A surface that mixes exposed aromatic rings with charged side chains poses two demands: a binder must cover the greasy parts while leaving no polar group stranded without a partner. The site considered here, formed by helices and loops of a small ribosomal subunit protein uS7 domain-containing protein, was such a surface, and the binder was a nanobody. All structures and binding outcomes below were computed, not measured.

Target sequence: MEFVEEAFKIIEKKTKENPIKVFVKAIENAAPREEVVSIEYGGARYPKAVECAPQRRIDLALRYFVQGAYHSCFNKKKSFAESLAEEIINAYNLNKNSFAITKKLELERQADSAR

Starting nanobody sequence: EVQLVESGGGLVQAGDSLRLSCTASGRSISTIVVAWFRQAPGKEREFVSVIDPRFEFTDYADSVRGRFSISADSAKNTVYLQMNSLKPEDTAVYYCAVIENIAHATVDDEESYDHWGQGTQVTVSS

Predicted complex (target, then binder):
């Protein structure tokens, strides 16, 4: 996707690091480890904390990066690629301004509550 | 080239609902960003709603949030705008528009959109 290539150019310029390394670490930081599912037990439904499968962890992180980029560029004269780069850098730094970091923490709080 | 055709406009009473359709050709809506804009008489065209099906993203202008809902049917290559609790101030020509490449785009900025439909009139009487 061309917007990923553009975001990586911006990441490299801003961080002076390999953008692939930055991106991989950002995914690791933002990927939720657990989530809540509904299970049936004795004819009733209960929330239960379960581990996210590795593929789903990556998919969720990517989805959150993109959603965060959309929210960040809305009405702000900032391009989507600029917003995506900032989101990834913030996640790389574990910055709570990252939409993805915030969503990860919320999902993990929900999983903690469902134990 | 992407071509867009809006439909579903009409005259309704305040409080009514109406569903607009935007059917695309030349490109799958599952690969592009689709938005609705509207232009009331004597006013500038304004953002209404946006969808990116690839990432399960939707968003709305504050003036319509909670009343309008945007969705997509990839099988029909069509984006819908469900407009509920319509008000006279919703009276406008409604346009659908697409961005093919979002890298340099701002989704609520009409200048970011590459292709536009011809529009469909919605009139809400009091």
């Amino acid at each position: 996707m061309e917007f990923v290539e553009e975001a990586f150019k911006i990441i490299e310029k801003k961080t002076k690091e390999n953008p692939i390394k930055v991106f991989v670490k950002a995914i690791e930081n933002a990927a939720p480890r657990e989530e809540v599912v509904s299970i049936e037990y004795g004819g009733a439904r209960y929330p239960k904390a379960v581990e996210c499968a590795p593929q789903r962890r990556i998919d969720l992180a990517l989805r959150y990066f993109v959603q965060g980029a959309y929210h960040s560029c809305f009405n702000k004269k900032k391009s989507f690629a600029e917003s995506l780069a900032e989101e990834i850098i913030n996640a790389y730094n574990l910055n709570k301004n990252s939409f993805a970091i915030t969503k990860k923490l919320e999902l993990e709080r929900q999983a903690d509550s469902a134990r | 080239e992407v071509q867009l055709v809006e439909s579903g406009g009409g005259l309704v009473q305040a409080g009514d609902s109406l569903r607009l359709s935007c059917t695309a050709s030349g490109r799958s809506i599952s690969t592009i960003v689709v938005a609705w804009f509207r232009q009331a008489p004597g006013k500038e065209r304004e953002f209404v709603s946006v969808i990116d099906p690839r990432f399960e993203f939707t968003d709305y202008a504050d003036s319509v949030r909670g009343r309008f809902s945007i969705s997509a049917d990839s099988a029909k290559n069509t984006v819908y705008l469900q407009m509920n609790s319509l008000k006279p101030e919703d009276t406008a020509v409604y346009y659908c528009a697409v961005i093919e490449n979002i890298a340099h785009a701002t989704v609520d900025d009409e200048e970011s959109y590459d292709h536009w439909g011809q529009g469909t009139q919605v009139t809400v009487s009091s």

Residues are numbered sequentially along each chain, without an antibody numbering scheme. Each variant was built on and compared with the incumbent, the best design up to that point.

The first variant combined F57Y in CDR2 with D108N in CDR3. F57 had rested against target Y70 and H71, while D108 had touched target F74 and hydrogen-bonded to the backbone of N75. The pair was expected to enhance affinity and became the incumbent. Y57 stayed on Y70, and N108 kept the old contacts while adding packing and another hydrogen bond with N75. An amide can donate as well as accept hydrogen bonds, which may have helped, but neither mutation was tested alone.

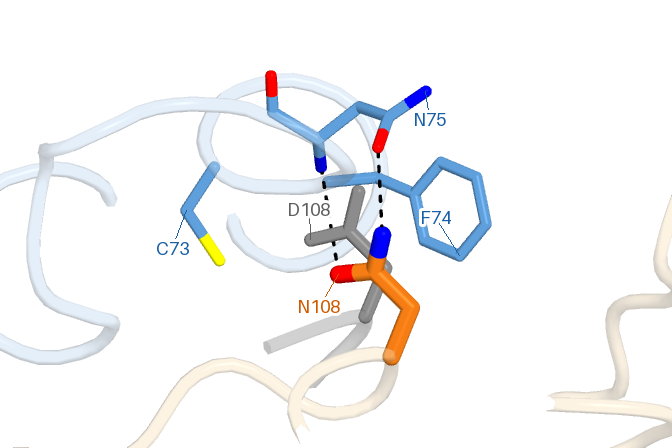
D108N beside target C73, F74 and N75, with the old side chain gray, the new one orange and target residues blue. These views use one predicted model apiece and draw its polar contacts as dashes; the discussion ignores those that don't recur across predictions.

A105G removed a methyl group from a CDR3 residue whose backbone was hydrogen-bonded to that of target F80. This was expected to reduce affinity sharply, and no reliable binding mode emerged. Glycine can make the same backbone bond, so the contacts did not explain the loss.

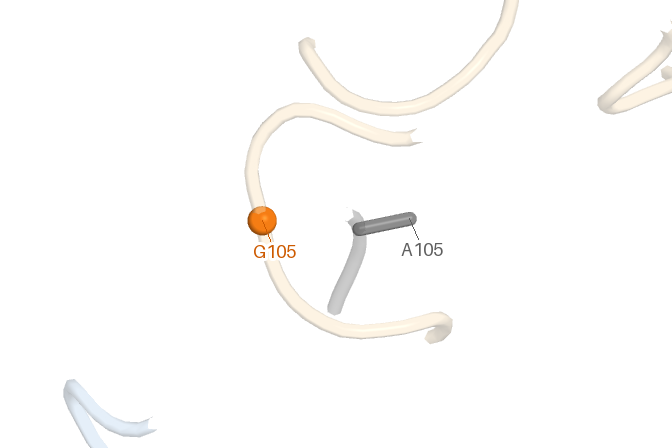
A105G overlaid on the incumbent's pose, with no target residue near enough to draw.

Next came E56D and N108V. In CDR2, E56 had lain against target R63, forming a salt bridge with it and a backbone hydrogen bond to Q67; N108 had engaged F74 and N75. Expected affinity hardly moved, and the incumbent stayed. D56 retained only the salt bridge, V108 kept the packing without hydrogen bonds, and binder F55 reached target M1. Those hydrogen bonds thus seemed dispensable, unless the new packing made up for them.

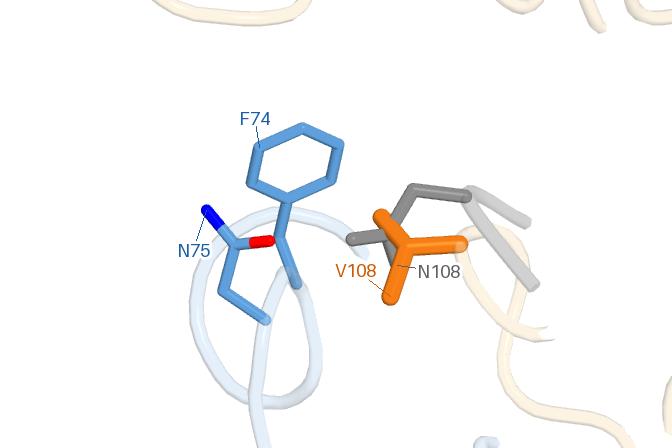
N108V with target F74 and N75.

Y57P replaced the CDR2 ring lying against target Y70. A large reduction in affinity was expected, and the complex could not be modelled convincingly. Proline offers no aromatic face and restricts the backbone, and either could have been responsible.

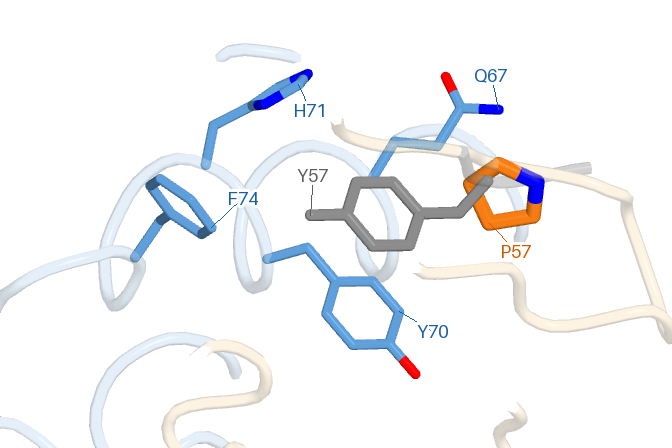
Y57P overlaid on the incumbent's pose, near target Q67, Y70, H71 and F74.

I102M and T106D both altered CDR3, where I102 nestled against target F3 and F80, and T106 grazed C73, N75, K76 and K78. Together they were expected to reduce affinity greatly, leaving no credible pose. Flexible methionine may have fitted the rings poorly, or aspartate may have been costly to bury despite the nearby lysines; the effects could not be separated.

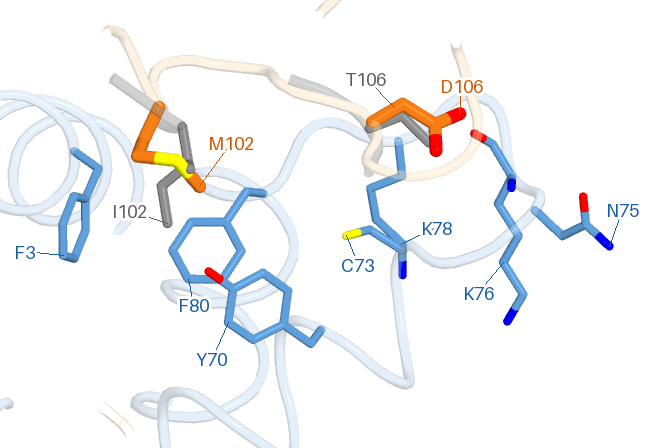
I102M and T106D overlaid on the incumbent's pose, among target F3, Y70, C73, N75, K76, K78 and F80.

I102L rearranged the branching of the same side chain against target F3 and F80. It was expected to leave affinity about the same and was not kept. Leucine touched both rings and also Y70, while binder N101 lost contact with target E2. The aromatic patch apparently accepted either branched hydrocarbon.

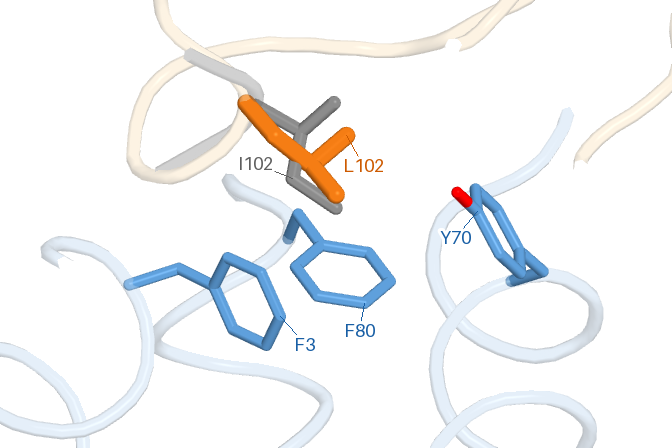
I102L with target F3, Y70 and F80.

The following variant paired N101D with A105G in CDR3. N101 had touched and hydrogen-bonded to target E2, and A105 had made the backbone bond to F80. This combination was expected to enhance affinity, so it became the incumbent. G105 preserved the backbone bond, D101 only brushed E2 and F3, and binder T106 gained a hydrogen bond to the backbone of target C73. Since A105G alone had fared so badly, its effect evidently depended on residue 101, perhaps through loop shape. Placing an acid near E2 offered no obvious benefit in itself.

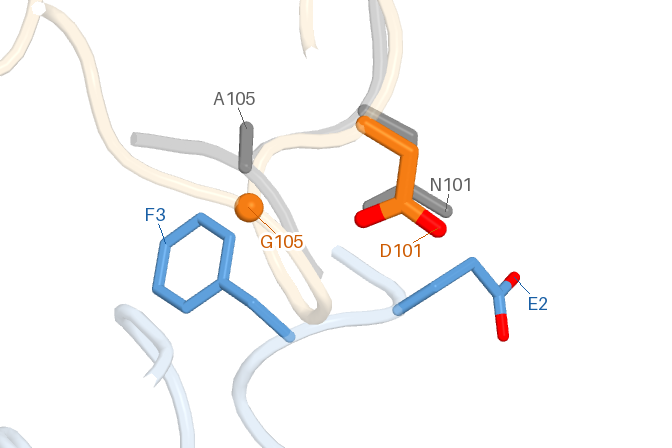
N101D and A105G, with target E2 and F3.

D101K and N108H were then tried together. D101 had been at the fringe of target E2 and F3, and N108 against F74. Affinity was expected to fall steeply, with no dependable model of the complex. Lysine near E2 looked attractive on charge alone, but it may have disturbed the loop, or the histidine ring may have fitted badly beside F74.

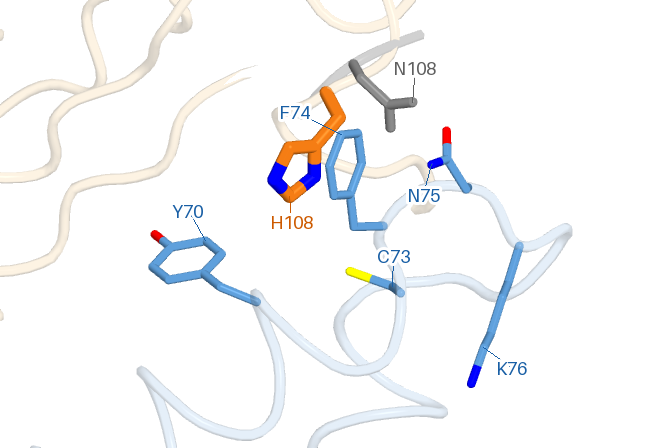
N108H with target Y70, C73, F74, N75 and K76.

I102L returned alongside V107D, changing the CDR3 residues that contacted target F3 and F80, and Y70 and F74, respectively. The expected result was a severe reduction in affinity, and no clear pose was found. Leucine had been tolerated in the previous incumbent, so suspicion fell mainly on V107D, which would press a carboxylate against aromatic rings.

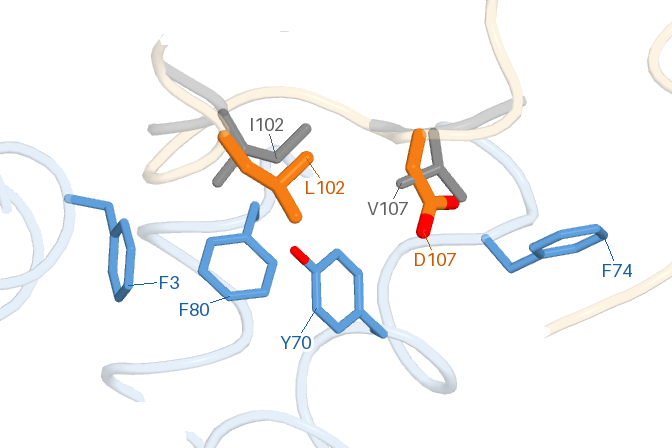
I102L and V107D overlaid on the incumbent's pose, with target F3, Y70, F74 and F80.

A103Q and G105L enlarged two CDR3 residues. A103 had touched target F3 and shared a backbone hydrogen bond with A81, as G105 did with F80. These mutations were expected to reduce affinity drastically and gave no trustworthy binding mode. Backbone pairing requires close approach, which either larger side chain might have obstructed.

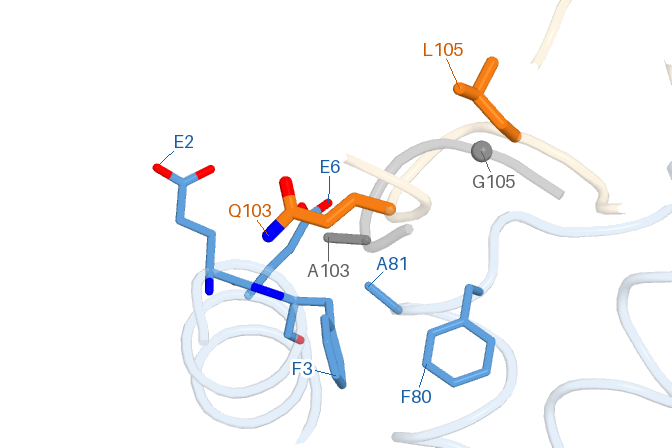
A103Q and G105L with target E2, F3, E6, F80 and A81.

A103S added a hydroxyl to that same alanine beside target F3 and A81. It was expected to enhance affinity and was carried forward. S103 kept the earlier contacts, hydrogen-bonded to the backbone of F3 and touched E6, while binder F55 gained contact with target R63. Serine was probably small enough to preserve the backbone pairing while reaching a polar partner at the start of the target's first helix.

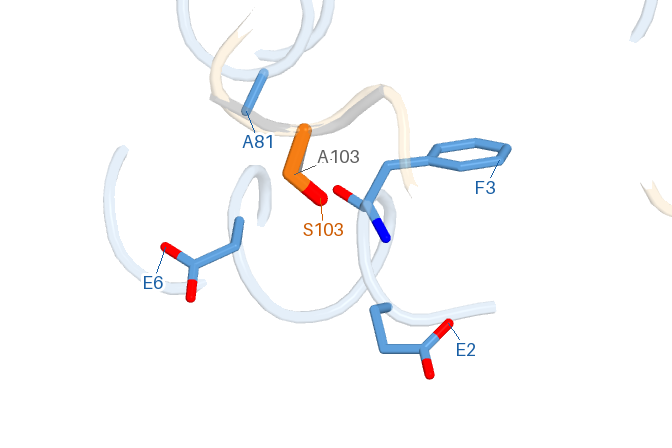
A103S with target E2, F3, E6 and A81.

P53W in CDR2 and E111D in CDR3 changed residues with no persistent target contact. The pair was expected to reduce affinity greatly, and the nanobody no longer settled into a convincing pose. Direct contacts gave no explanation, though exchanging rigid proline for bulky tryptophan could have reshaped CDR2.

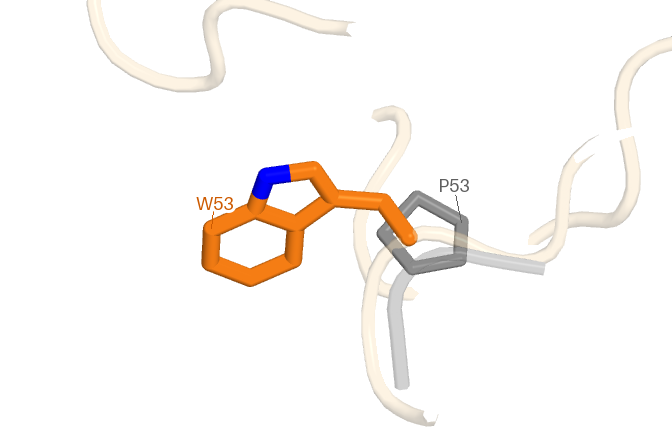
P53W overlaid on the incumbent's pose, with no target residue near enough to draw.

H104N replaced a CDR3 ring that leaned on target E6. Little change in affinity was expected, and the incumbent stood. N104 left E6 and merely skimmed S79, suggesting that the histidine's contact contributed little.

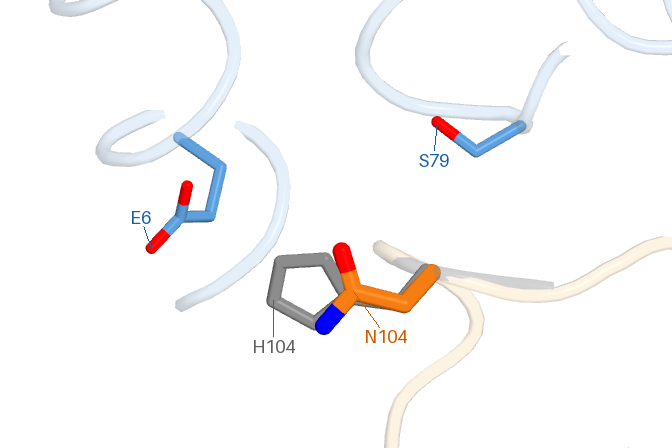
H104N with target E6 and S79.

F55H was combined with S103L. In CDR2, F55 had spread across target M1, F3, R63 and V66, with a backbone hydrogen bond to Q67; S103 had engaged F3, E6 and A81. A major loss of affinity was expected, and no well-defined complex resulted. Histidine may have been too polar for its patch, or leucine too large and unable to replace the hydroxyl's bond.

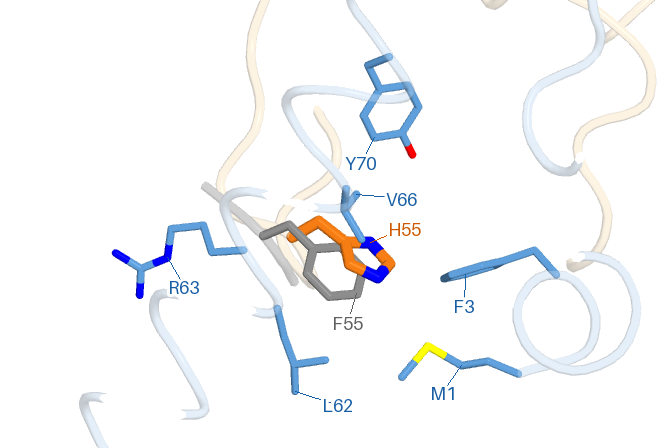
F55H overlaid on the incumbent's pose, with target M1, F3, L62, R63, V66 and Y70.

I29V shortened a CDR1 residue that had no lasting contact with the target. Affinity was expected to remain essentially unchanged, and the mutation was not adopted. Valine likewise stayed clear of the interface, which probably explained the indifference.

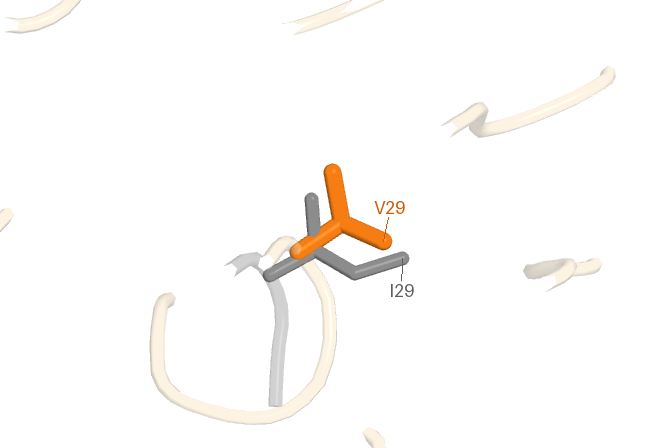
I29V, with no target residue near enough to draw.

The best design overall was therefore the A103S variant, carrying F57Y, N101D, A103S, A105G and D108N. It was expected to enhance affinity greatly over the starting nanobody, although its interface was predicted with only moderate certainty.

Final nanobody sequence: EVQLVESGGGLVQAGDSLRLSCTASGRSISTIVVAWFRQAPGKEREFVSVIDPRFEYTDYADSVRGRFSISADSAKNTVYLQMNSLKPEDTAVYYCAVIEDISHGTVNDEESYDHWGQGTQVTVSS

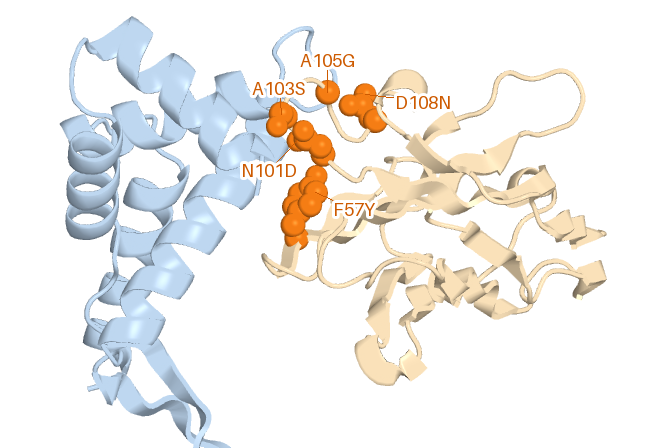
The whole final complex, with the target pale blue, the binder pale orange and side chains that differ from the start as orange spheres.

For this target, the predictions favored nonpolar cover for the aromatic residues: binder F55 against F3 and V66, an aromatic ring at binder 57 against Y70, isoleucine or leucine at 102 against F3 and F80, and valine at 107 against Y70 and F74. Framework F47 also covered target F74, and binder D52 hydrogen-bonded to Y70, though neither was varied. Among polar contacts, the favored designs placed an acid at binder 56 opposite target R63 and asparagine at 108 beside N75.

The predictions also favored small residues where CDR3 paired with the backbone of target F80 and A81: serine at 103, and glycine at 105 only when accompanied by D101. Binder positions 29 and 104 tolerated the substitutions tried. Proline at 57 was disfavored outright. Bulk at 53, 103 or 105, a more polar ring at 55 and an acid at 107 also looked best avoided, although each was tested only alongside another mutation.